# Substitutions in a minibinder against a Marinifilum STAS/SEC14 protein

The binder covers a largely helical surface of its target, a STAS/SEC14 domain-containing protein from Marinifilum. Proline, valine, methionine and leucine side chains form a nonpolar patch there, bordered by polar and charged groups.

Target sequence: MSNIRYSYLKKEKQLVIACNAKKVDPEILVSEFKSMFENLKLDSPVDILIDIKDLNLIASIEDNKLYTNFFLKEKIHVNAKKIAVLADTPSQVVQTMLLFEGVKHLGIAIKVFNSEKTALDWINSKCQHKRKLQIHQVLSKLTHKKAS

Starting design, a minibinder of 68 residues: GAQEFVEIFKRVLPRIREDFPKEQQKEAGEVLLATLVVRLRAALGLEGEEEFQKAKKEMEEELKEFLQ

Modelled complex:
């Protein structure tokens, strides 16, 4: 069972990710992200929209080291232009901000949002409404299990 | 050291106003404090009690001022 789902819109150079598990072992989560990048084999930097609203993210000091080492080892600062994180809860926001502190020396553009629209405007202020709708529809599919 | 945690707290706390709705900023600040206090205790262990208490108090006072 996968804890993350993702879709790469190659024309838009937009990676869309949803974390679909309420709680997951940090090592498993990192392993799934590593597998994602290995599968995608990106040939140019991309923008990333990642939805963590379903994730109960609490990171110990050791977990934080695991995440920051992943950023360096996978060269996230080279492969990602902007990373917009969608979050709801205070814990999600705080844990993400603390991760940012651990990797900000790499020059990565990461920001947390409670609104998909605001996140997409931050990624590309000239983003067309049709593109935002496309990305919204992709994210909706990734975050919803099929109800039938 | 402990001062690194206090500096992280001081840098992150103001960003809560930028990234979080006003009605949730108190809770977000309290979560930030709790998270850093737990990490600080783990980093210092038992032998760092005085340093721990000083840094914890400093972060608590920063949070109090932030919430005013």
């Amino acid at each position: 069972m996968s804890n993350i789902r993702y879709s790469y819109l190659k024309k838009e150079k937009q990676l869309v990710i949803a974390c679909n598990a309420k709680k997951v072992d940090p090592e498993i989560l990192v392993s799934e992200f590593k597998s994602m990048f290995e599968n995608l084999k990106l040939d140019s930097p991309v923008d990333i929209l990642i939805d963590i609203k379903d994730l109960n993210l609490i990171a110990s000091i050791e977990d934080n080291k695991l995440y920051t080492n992943f950023f360096l080892k996978e060269k996230i600062h080279v492969n990602a232009k902007k990373i917009a994180v969608l979050a709801d809860t205070p814990s999600q926001v705080v844990q993400t901000m603390l991760l940012f502190e651990g990797v900000k020396h790499l020059g990565i553009a990461i920001k947390v949002f409670n609104s998909e629209k605001t996140a997409l405007d931050w990624i590309n202020s000239k983003c067309q409404h049709k593109r935002k709708l496309q990305i919204h529809q992709v994210l909706s599919k990734l975050t919803h299990k099929k109800a039938s | 050291g402990a001062q690194e945690f206090v500096e992280i707290f001081k840098r992150v706390l103001p960003r809560i106003r930028e990234d979080f709705p006003k009605e949730q900023q108190k809770e977000a600040g309290e979560v930030l404090l709790a998270t850093l206090v737990v990490r600080l205790r783990a980093a210092l262990g038992l032998e760092g009690e005085e340093e721990f208490q000083k840094a914890k108090k400093e972060m608590e006072e920063e949070l109090k001022e932030f919430l005013q």

Every structure and binding outcome here is computed, and none is measured.

In the starting model, the binder's first helix lies against target Met97 and Glu101, while its second runs past target Pro90, Val94 and Leu98 toward Ile61. Each candidate makes one substitution in the working design, meaning the best design so far.

## 1. V12M

Does V12M compromise predicted binding relative to the starting design? Yes, it does, and the substitution is dropped.

Binder Val12, in the first helix, rests against target Met97 and Glu101. Methionine keeps the first contact but trades the second for target Leu98. Binder Ile16 and Asp19 also leave target Met97, and binder Arg39 leaves target Asn64. The longer side chain may disturb the fit of its neighbors.

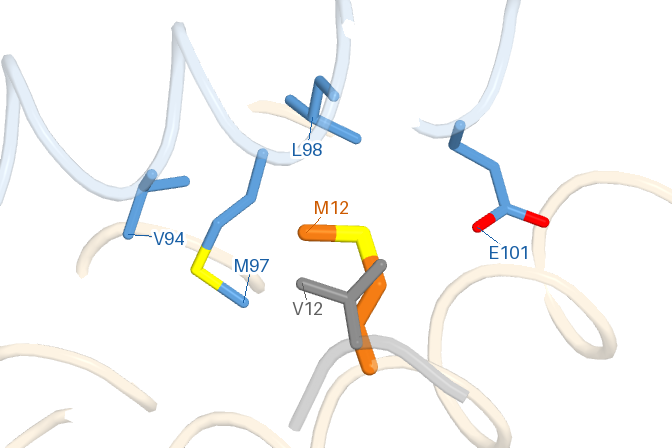
V12M, with the old side chain in gray, the new one in orange, and target Val94, Met97, Leu98 and Glu101 in blue. The close-ups each come from a single predicted structure, whose polar contacts are dashed; the text goes by what most predictions agree on, which may be fewer bonds.

## 2. R39W

Judge the R39W candidate: does predicted binding drop? No, it holds about steady, and the working design keeps arginine.

Binder Arg39, in the second helix, hydrogen-bonds to the target's Ala59 backbone and Gln95, and touches its Ile61 and Asn64. Tryptophan preserves all but the Gln95 bond and adds target Ser60 and Leu98. Elsewhere, binder Phe20 moves from target Pro90 to Val112, while binder Val31 and Thr35 lose their links to target Ser91 and Gln95, respectively. Gains and losses plausibly cancel.

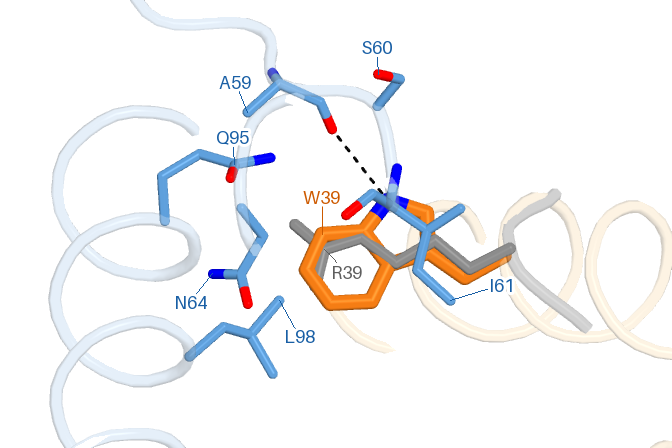
R39W beside target Ala59, Ser60, Ile61, Asn64, Gln95 and Leu98.

## 3. R11H

What verdict describes the predicted binding consequence of R11H? Decline. Arginine stays.

In the first helix, binder Arg11 forms a salt bridge with target Glu101, though it also sits near the positive target Lys104. Histidine hydrogen-bonds to both but forms no salt bridge, and binder Arg39 slips off target Asn64. A mostly neutral ring seems a poor replacement for the charge pair.

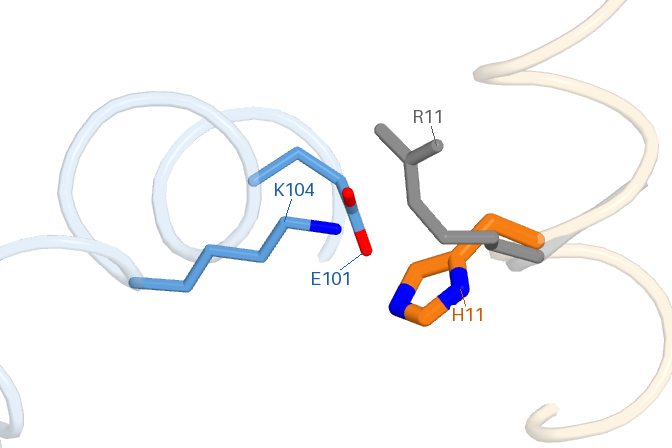
R11H with target Glu101 and Lys104.

## 4. R39H

Should R39H be considered a downgrade from the working design? Yes, a large predicted downgrade, and it is set aside.

The model cannot place this candidate reliably, so its contacts are unknown. Histidine is shorter than arginine or tryptophan, and one possibility is that it cannot reach the target Ala59 backbone, to which both donate a hydrogen bond.

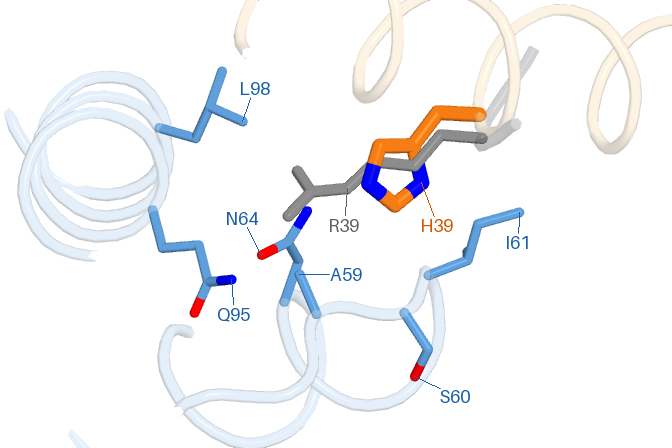
R39H shown with target Ala59, Ile61, Asn64 and Gln95.

## 5. F5W

Is F5W expected to compromise binding? Yes, it is, so phenylalanine remains.

Binder Phe5, early in the first helix, only grazes target Ile61. The larger tryptophan settles against that residue, with no other contact changing. The contacts do not explain the decline, but they show that added packing need not improve a design.

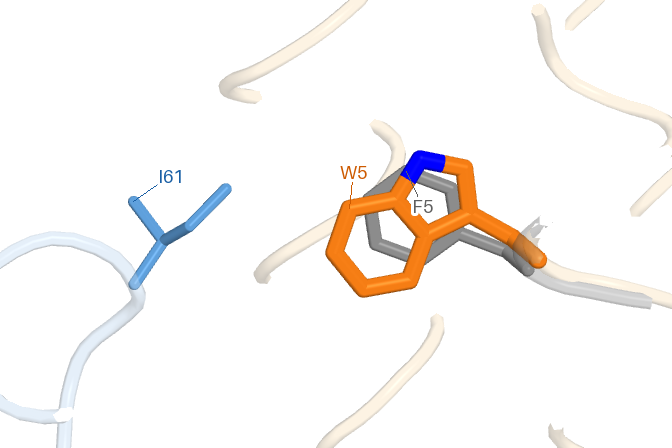
F5W next to target Ile61.

## 6. E27F

Consider E27F: does modelled binding to the target drop? Yes, it drops sharply, and the working design is unchanged.

Binder Glu27, in the second helix, leans on target Pro90, as does the phenylalanine. Binder Arg15 gains a salt bridge with target Glu101 but nears the like charge of target Lys104, and binder Arg39 loses target Asn64. These shifts hardly account for so large a fall. Perhaps this site suits a polar side chain better than an aromatic ring.

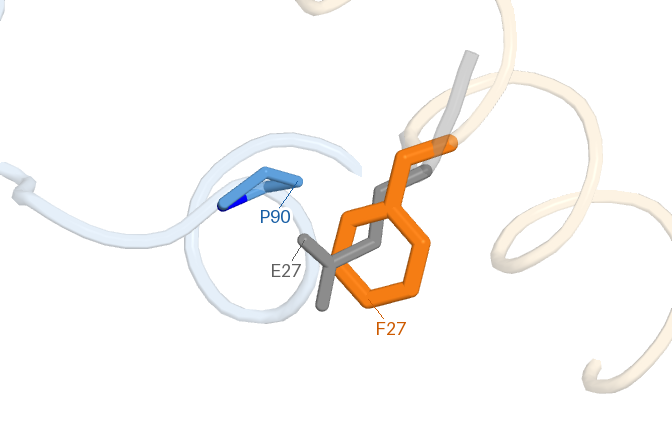
E27F alongside target Pro90.

## 7. V12K

What is the computed effect of V12K on binding? Decline, and a steep one. Valine is retained.

No dependable arrangement of the complex emerges with lysine. The original binder Val12 sits against target Met97 and Glu101, where a long, charged side chain could be hard to bury, even beside a glutamate. Together with V12M, this suggests a preference for something compact and nonpolar.

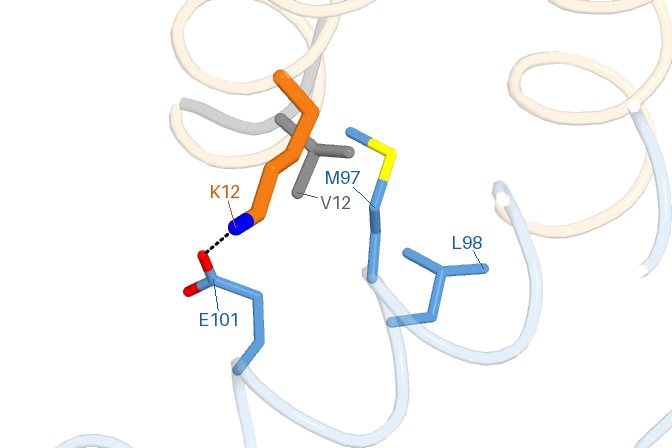
V12K shown with target Met97, Leu98 and Glu101.

## 8. P14A

Do the predictions make P14A a downgrade? No, a large upgrade, and this candidate becomes the working design.

Neither proline nor alanine at binder position 14 makes lasting contact with the target. Proline, however, lacks the backbone NH that a helix uses for hydrogen bonding, so alanine probably lets the first helix form more regularly and seat better.

Several contacts change at a distance. Binder Arg11 adds packing against target Glu101, binder Phe20 exchanges target Pro90 for Val112, and binder Gln24 gains a hydrogen bond to target Asn114. Meanwhile, binder Asp19 leaves target Met97, and binder Thr35 loses its bond to target Gln95.

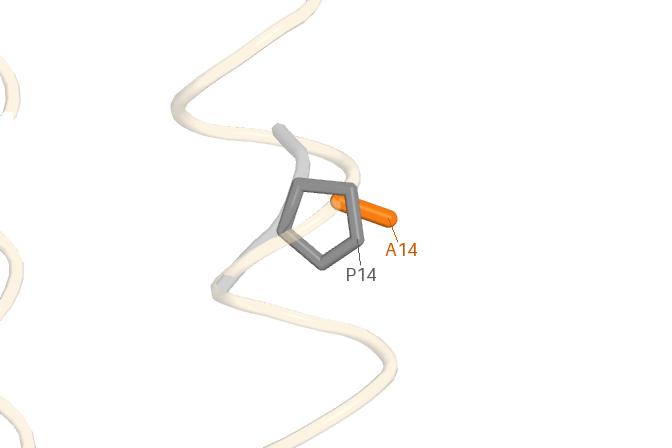
P14A, with no target residue close enough to be drawn.

## 9. R11K

Does R11K compromise predicted binding relative to the new working design? Yes, severely, and it is discarded.

Lysine keeps the positive charge of binder Arg11 and still touches target Glu101, but the salt bridge disappears. So does the bond from binder Gln24 to target Asn114. Since histidine also loses the bridge, the pairing appears to depend on arginine's reach and its broad guanidinium group.

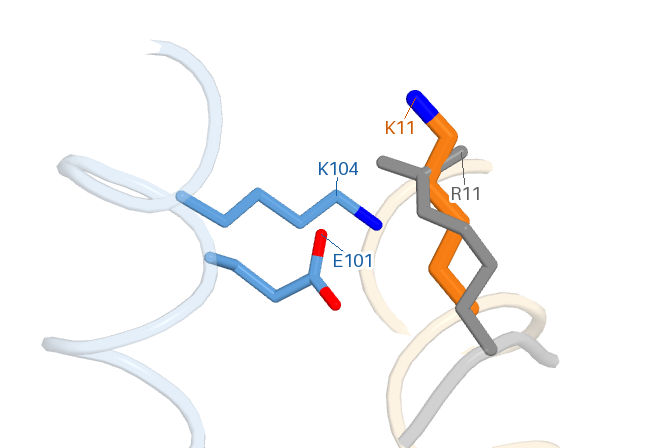
R11K near target Glu101 and Lys104.

## 10. T35Q

Judge T35Q: is binding expected to drop? Yes, by a wide margin, so threonine stays.

Binder Thr35, in the second helix, nestles against target Leu98. Glutamine merely brushes target Ala59, Gln95 and Leu98, and binder Arg39 parts from target Asn64. A longer polar side chain apparently cannot reproduce the close fit of a short, branched one.

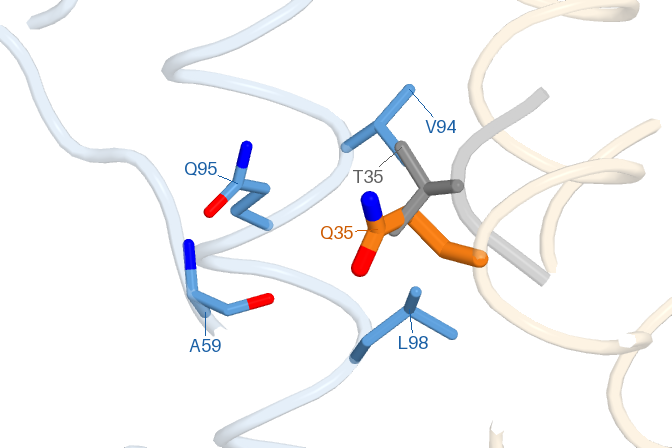
T35Q among target Ala59, Val94, Gln95 and Leu98.

## 11. R15K

Which verdict sums up the predicted change in binding with R15K? None, or nearly none. The working design keeps arginine.

Binder Arg15, in the first helix, touches target Met97 and hydrogen-bonds to the backbone of target Ile110, in a strand. Lysine retains the methionine contact and replaces the hydrogen bond with a salt bridge to target Glu101. One polar interaction seems to compensate for the other.

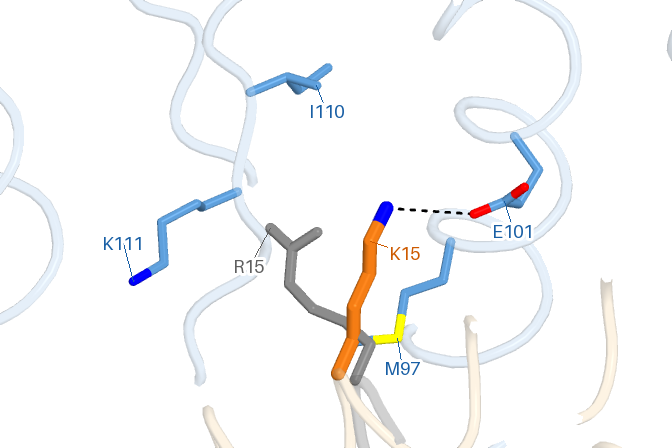
R15K with target Met97, Glu101, Ile110 and Lys111.

## 12. R39V

Should we count R39V as a downgrade in modelled binding? Yes, a major one, and it is not carried forward.

Of the target contacts made by binder Arg39, valine keeps only Ile61, giving up Asn64 and the hydrogen bonds to Ala59 and Gln95. Binder Phe20, Gln24 and Val31 also lose target Met97, Asn114 and Pro90, respectively. Such scattered losses suggest that this position helps orient the whole binder.

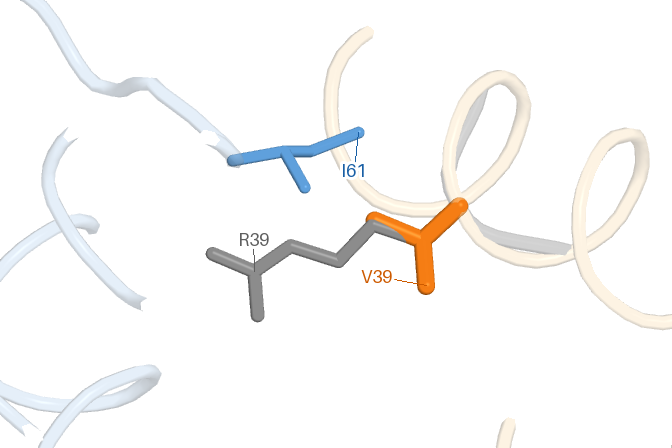
R39V by target Ile61, with the old binder laid onto the new pose.

## 13. L32W

Does L32W compromise computed binding? Yes, greatly, and leucine remains.

Binder Leu32, in the second helix, lies on target Val94 and Leu98 within the nonpolar patch. With tryptophan, the binder's placement is too uncertain to interpret. The bulky ring is probably more than the space can hold, despite its hydrophobic character.

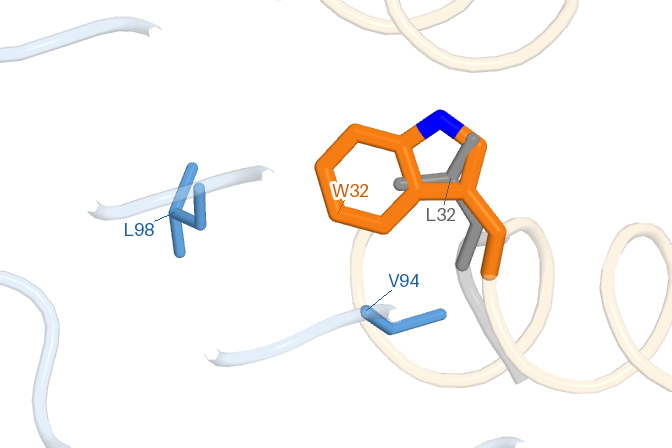
L32W shown with target Val94 and Leu98.

## 14. R39L

Take R39L: does predicted binding fall? Yes, it falls a long way, and arginine is kept.

At binder position 39, leucine touches only target Ile61 and cannot supply arginine's side-chain hydrogen bonds. Binder Ala42 gains contact with target Ile61, but binder Arg11 loses its packing against target Glu101, and binder Gln24 its bond to target Asn114. As with valine, nonpolar contact alone appears insufficient.

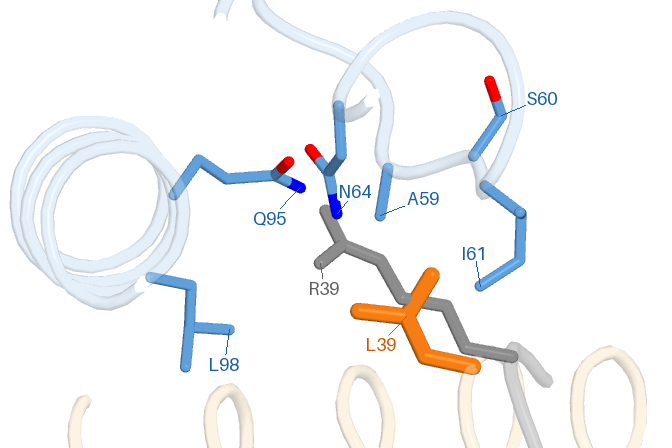
R39L with target Ala59, Ile61, Asn64 and Gln95.

## 15. A28I

How would one word describe the expected effect of A28I on binding? Improvement. It joins P14A in the working design.

Binder Ala28, in the second helix, scarcely reaches target Pro90 and Val94, whereas isoleucine makes firm contact with target Val93. Binder Thr35 also gains target Val94, and binder Arg39 swaps target Asn64 for Leu98. The larger nonpolar side chain likely fills space that alanine leaves empty.

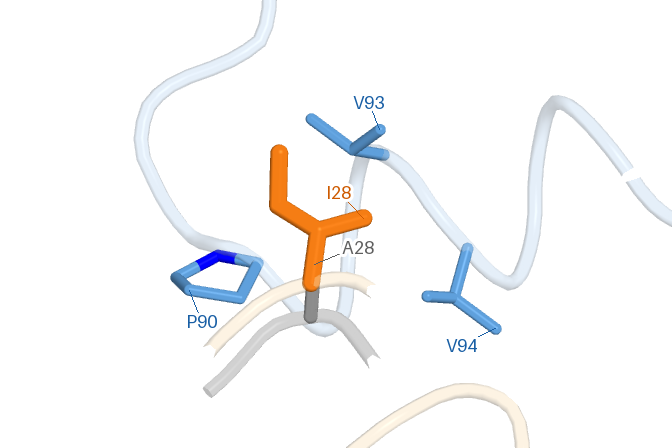
A28I beside target Pro90, Val93 and Val94.

## 16. D19E

Is D19E a predicted downgrade from this working design? No, essentially a lateral move, and aspartate stays.

Binder Asp19, at the end of the first helix, now forms a salt bridge with target Lys111. Glutamate, one carbon longer, rests against that lysine without bridging to it. This particular charge pair may contribute little, or the new packing may offset its loss.

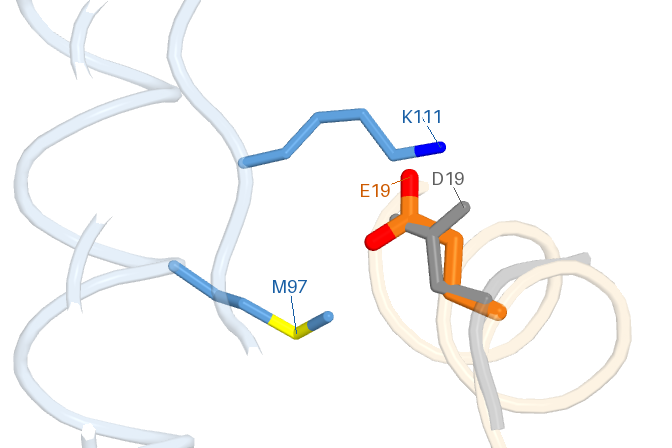
D19E near target Met97 and Lys111.

## 17. L32A

Does L32A compromise binding in the model? No, it roughly matches the working design, which keeps leucine.

Alanine at binder position 32 holds on to target Val94 but no longer reaches Leu98. Binder Val12 loses target Met97 and Glu101, and binder Ile28 loses target Val93. The contacts leave it unclear why this costs so little. Read with L32W, the result suggests that the position tolerates shrinking much better than enlargement.

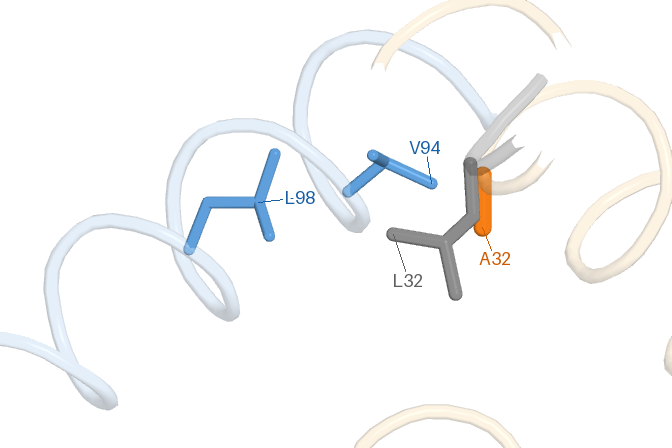
L32A alongside target Val94 and Leu98.

## 18. Q24K

Judge Q24K: does computed binding drop? No, it stays about level, and glutamine is retained.

Binder Gln24, near the start of the second helix, hydrogen-bonds to target Asn114 in a loop. Lysine bonds to the same residue, so either donor seems adequate, and the added charge brings no evident benefit.

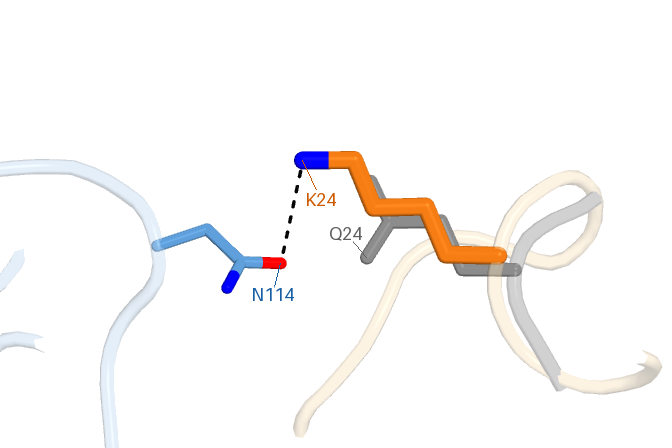
Q24K next to target Asn114.

## The final design and what the target wants

The best design overall is P14A/A28I, from candidate 15, and it is predicted to bind far better than the starting design.

Final sequence: GAQEFVEIFKRVLARIREDFPKEQQKEIGEVLLATLVVRLRAALGLEGEEEFQKAKKEMEEELKEFLQ

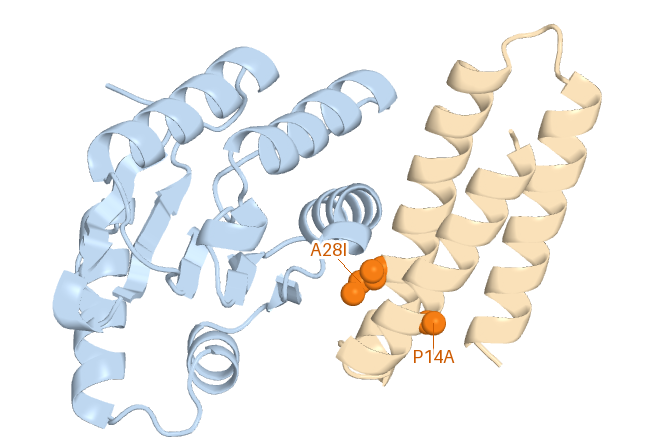
The whole final complex, with the target in pale blue, the binder in pale orange and the P14A/A28I side chains as orange spheres.

The predictions favor a binder that covers the target's Pro90, Val93, Val94, Met97 and Leu98 with well-fitted, mostly nonpolar side chains. In the confidently modelled final interface, these come from binder Val12, Ile16, Phe20, Ile28, Val31, Leu32, Thr35 and Leu36. Among the residues tried, binder positions 12 and 35 prefer short, branched ones, position 28 prefers isoleucine to alanine, and position 32 accepts leucine or alanine. Away from the interface, alanine is strongly favored over proline at binder position 14, probably because it supports the helix.

Around that patch, the predictions favor two polar anchors. Binder position 11 does best with arginine, which forms a salt bridge to target Glu101. Binder position 39 calls for a large side chain that can donate a hydrogen bond to the target Ala59 backbone, as arginine and tryptophan do. Binder positions 15, 19 and 24 each tolerate the polar replacement tried.

The binder substitutions that the predictions discourage are histidine or lysine at 11, methionine or lysine at 12, glutamine at 35, and histidine, valine or leucine at 39. They also count against added aromatic bulk in the form of tryptophan at 5 or 32 and phenylalanine at 27.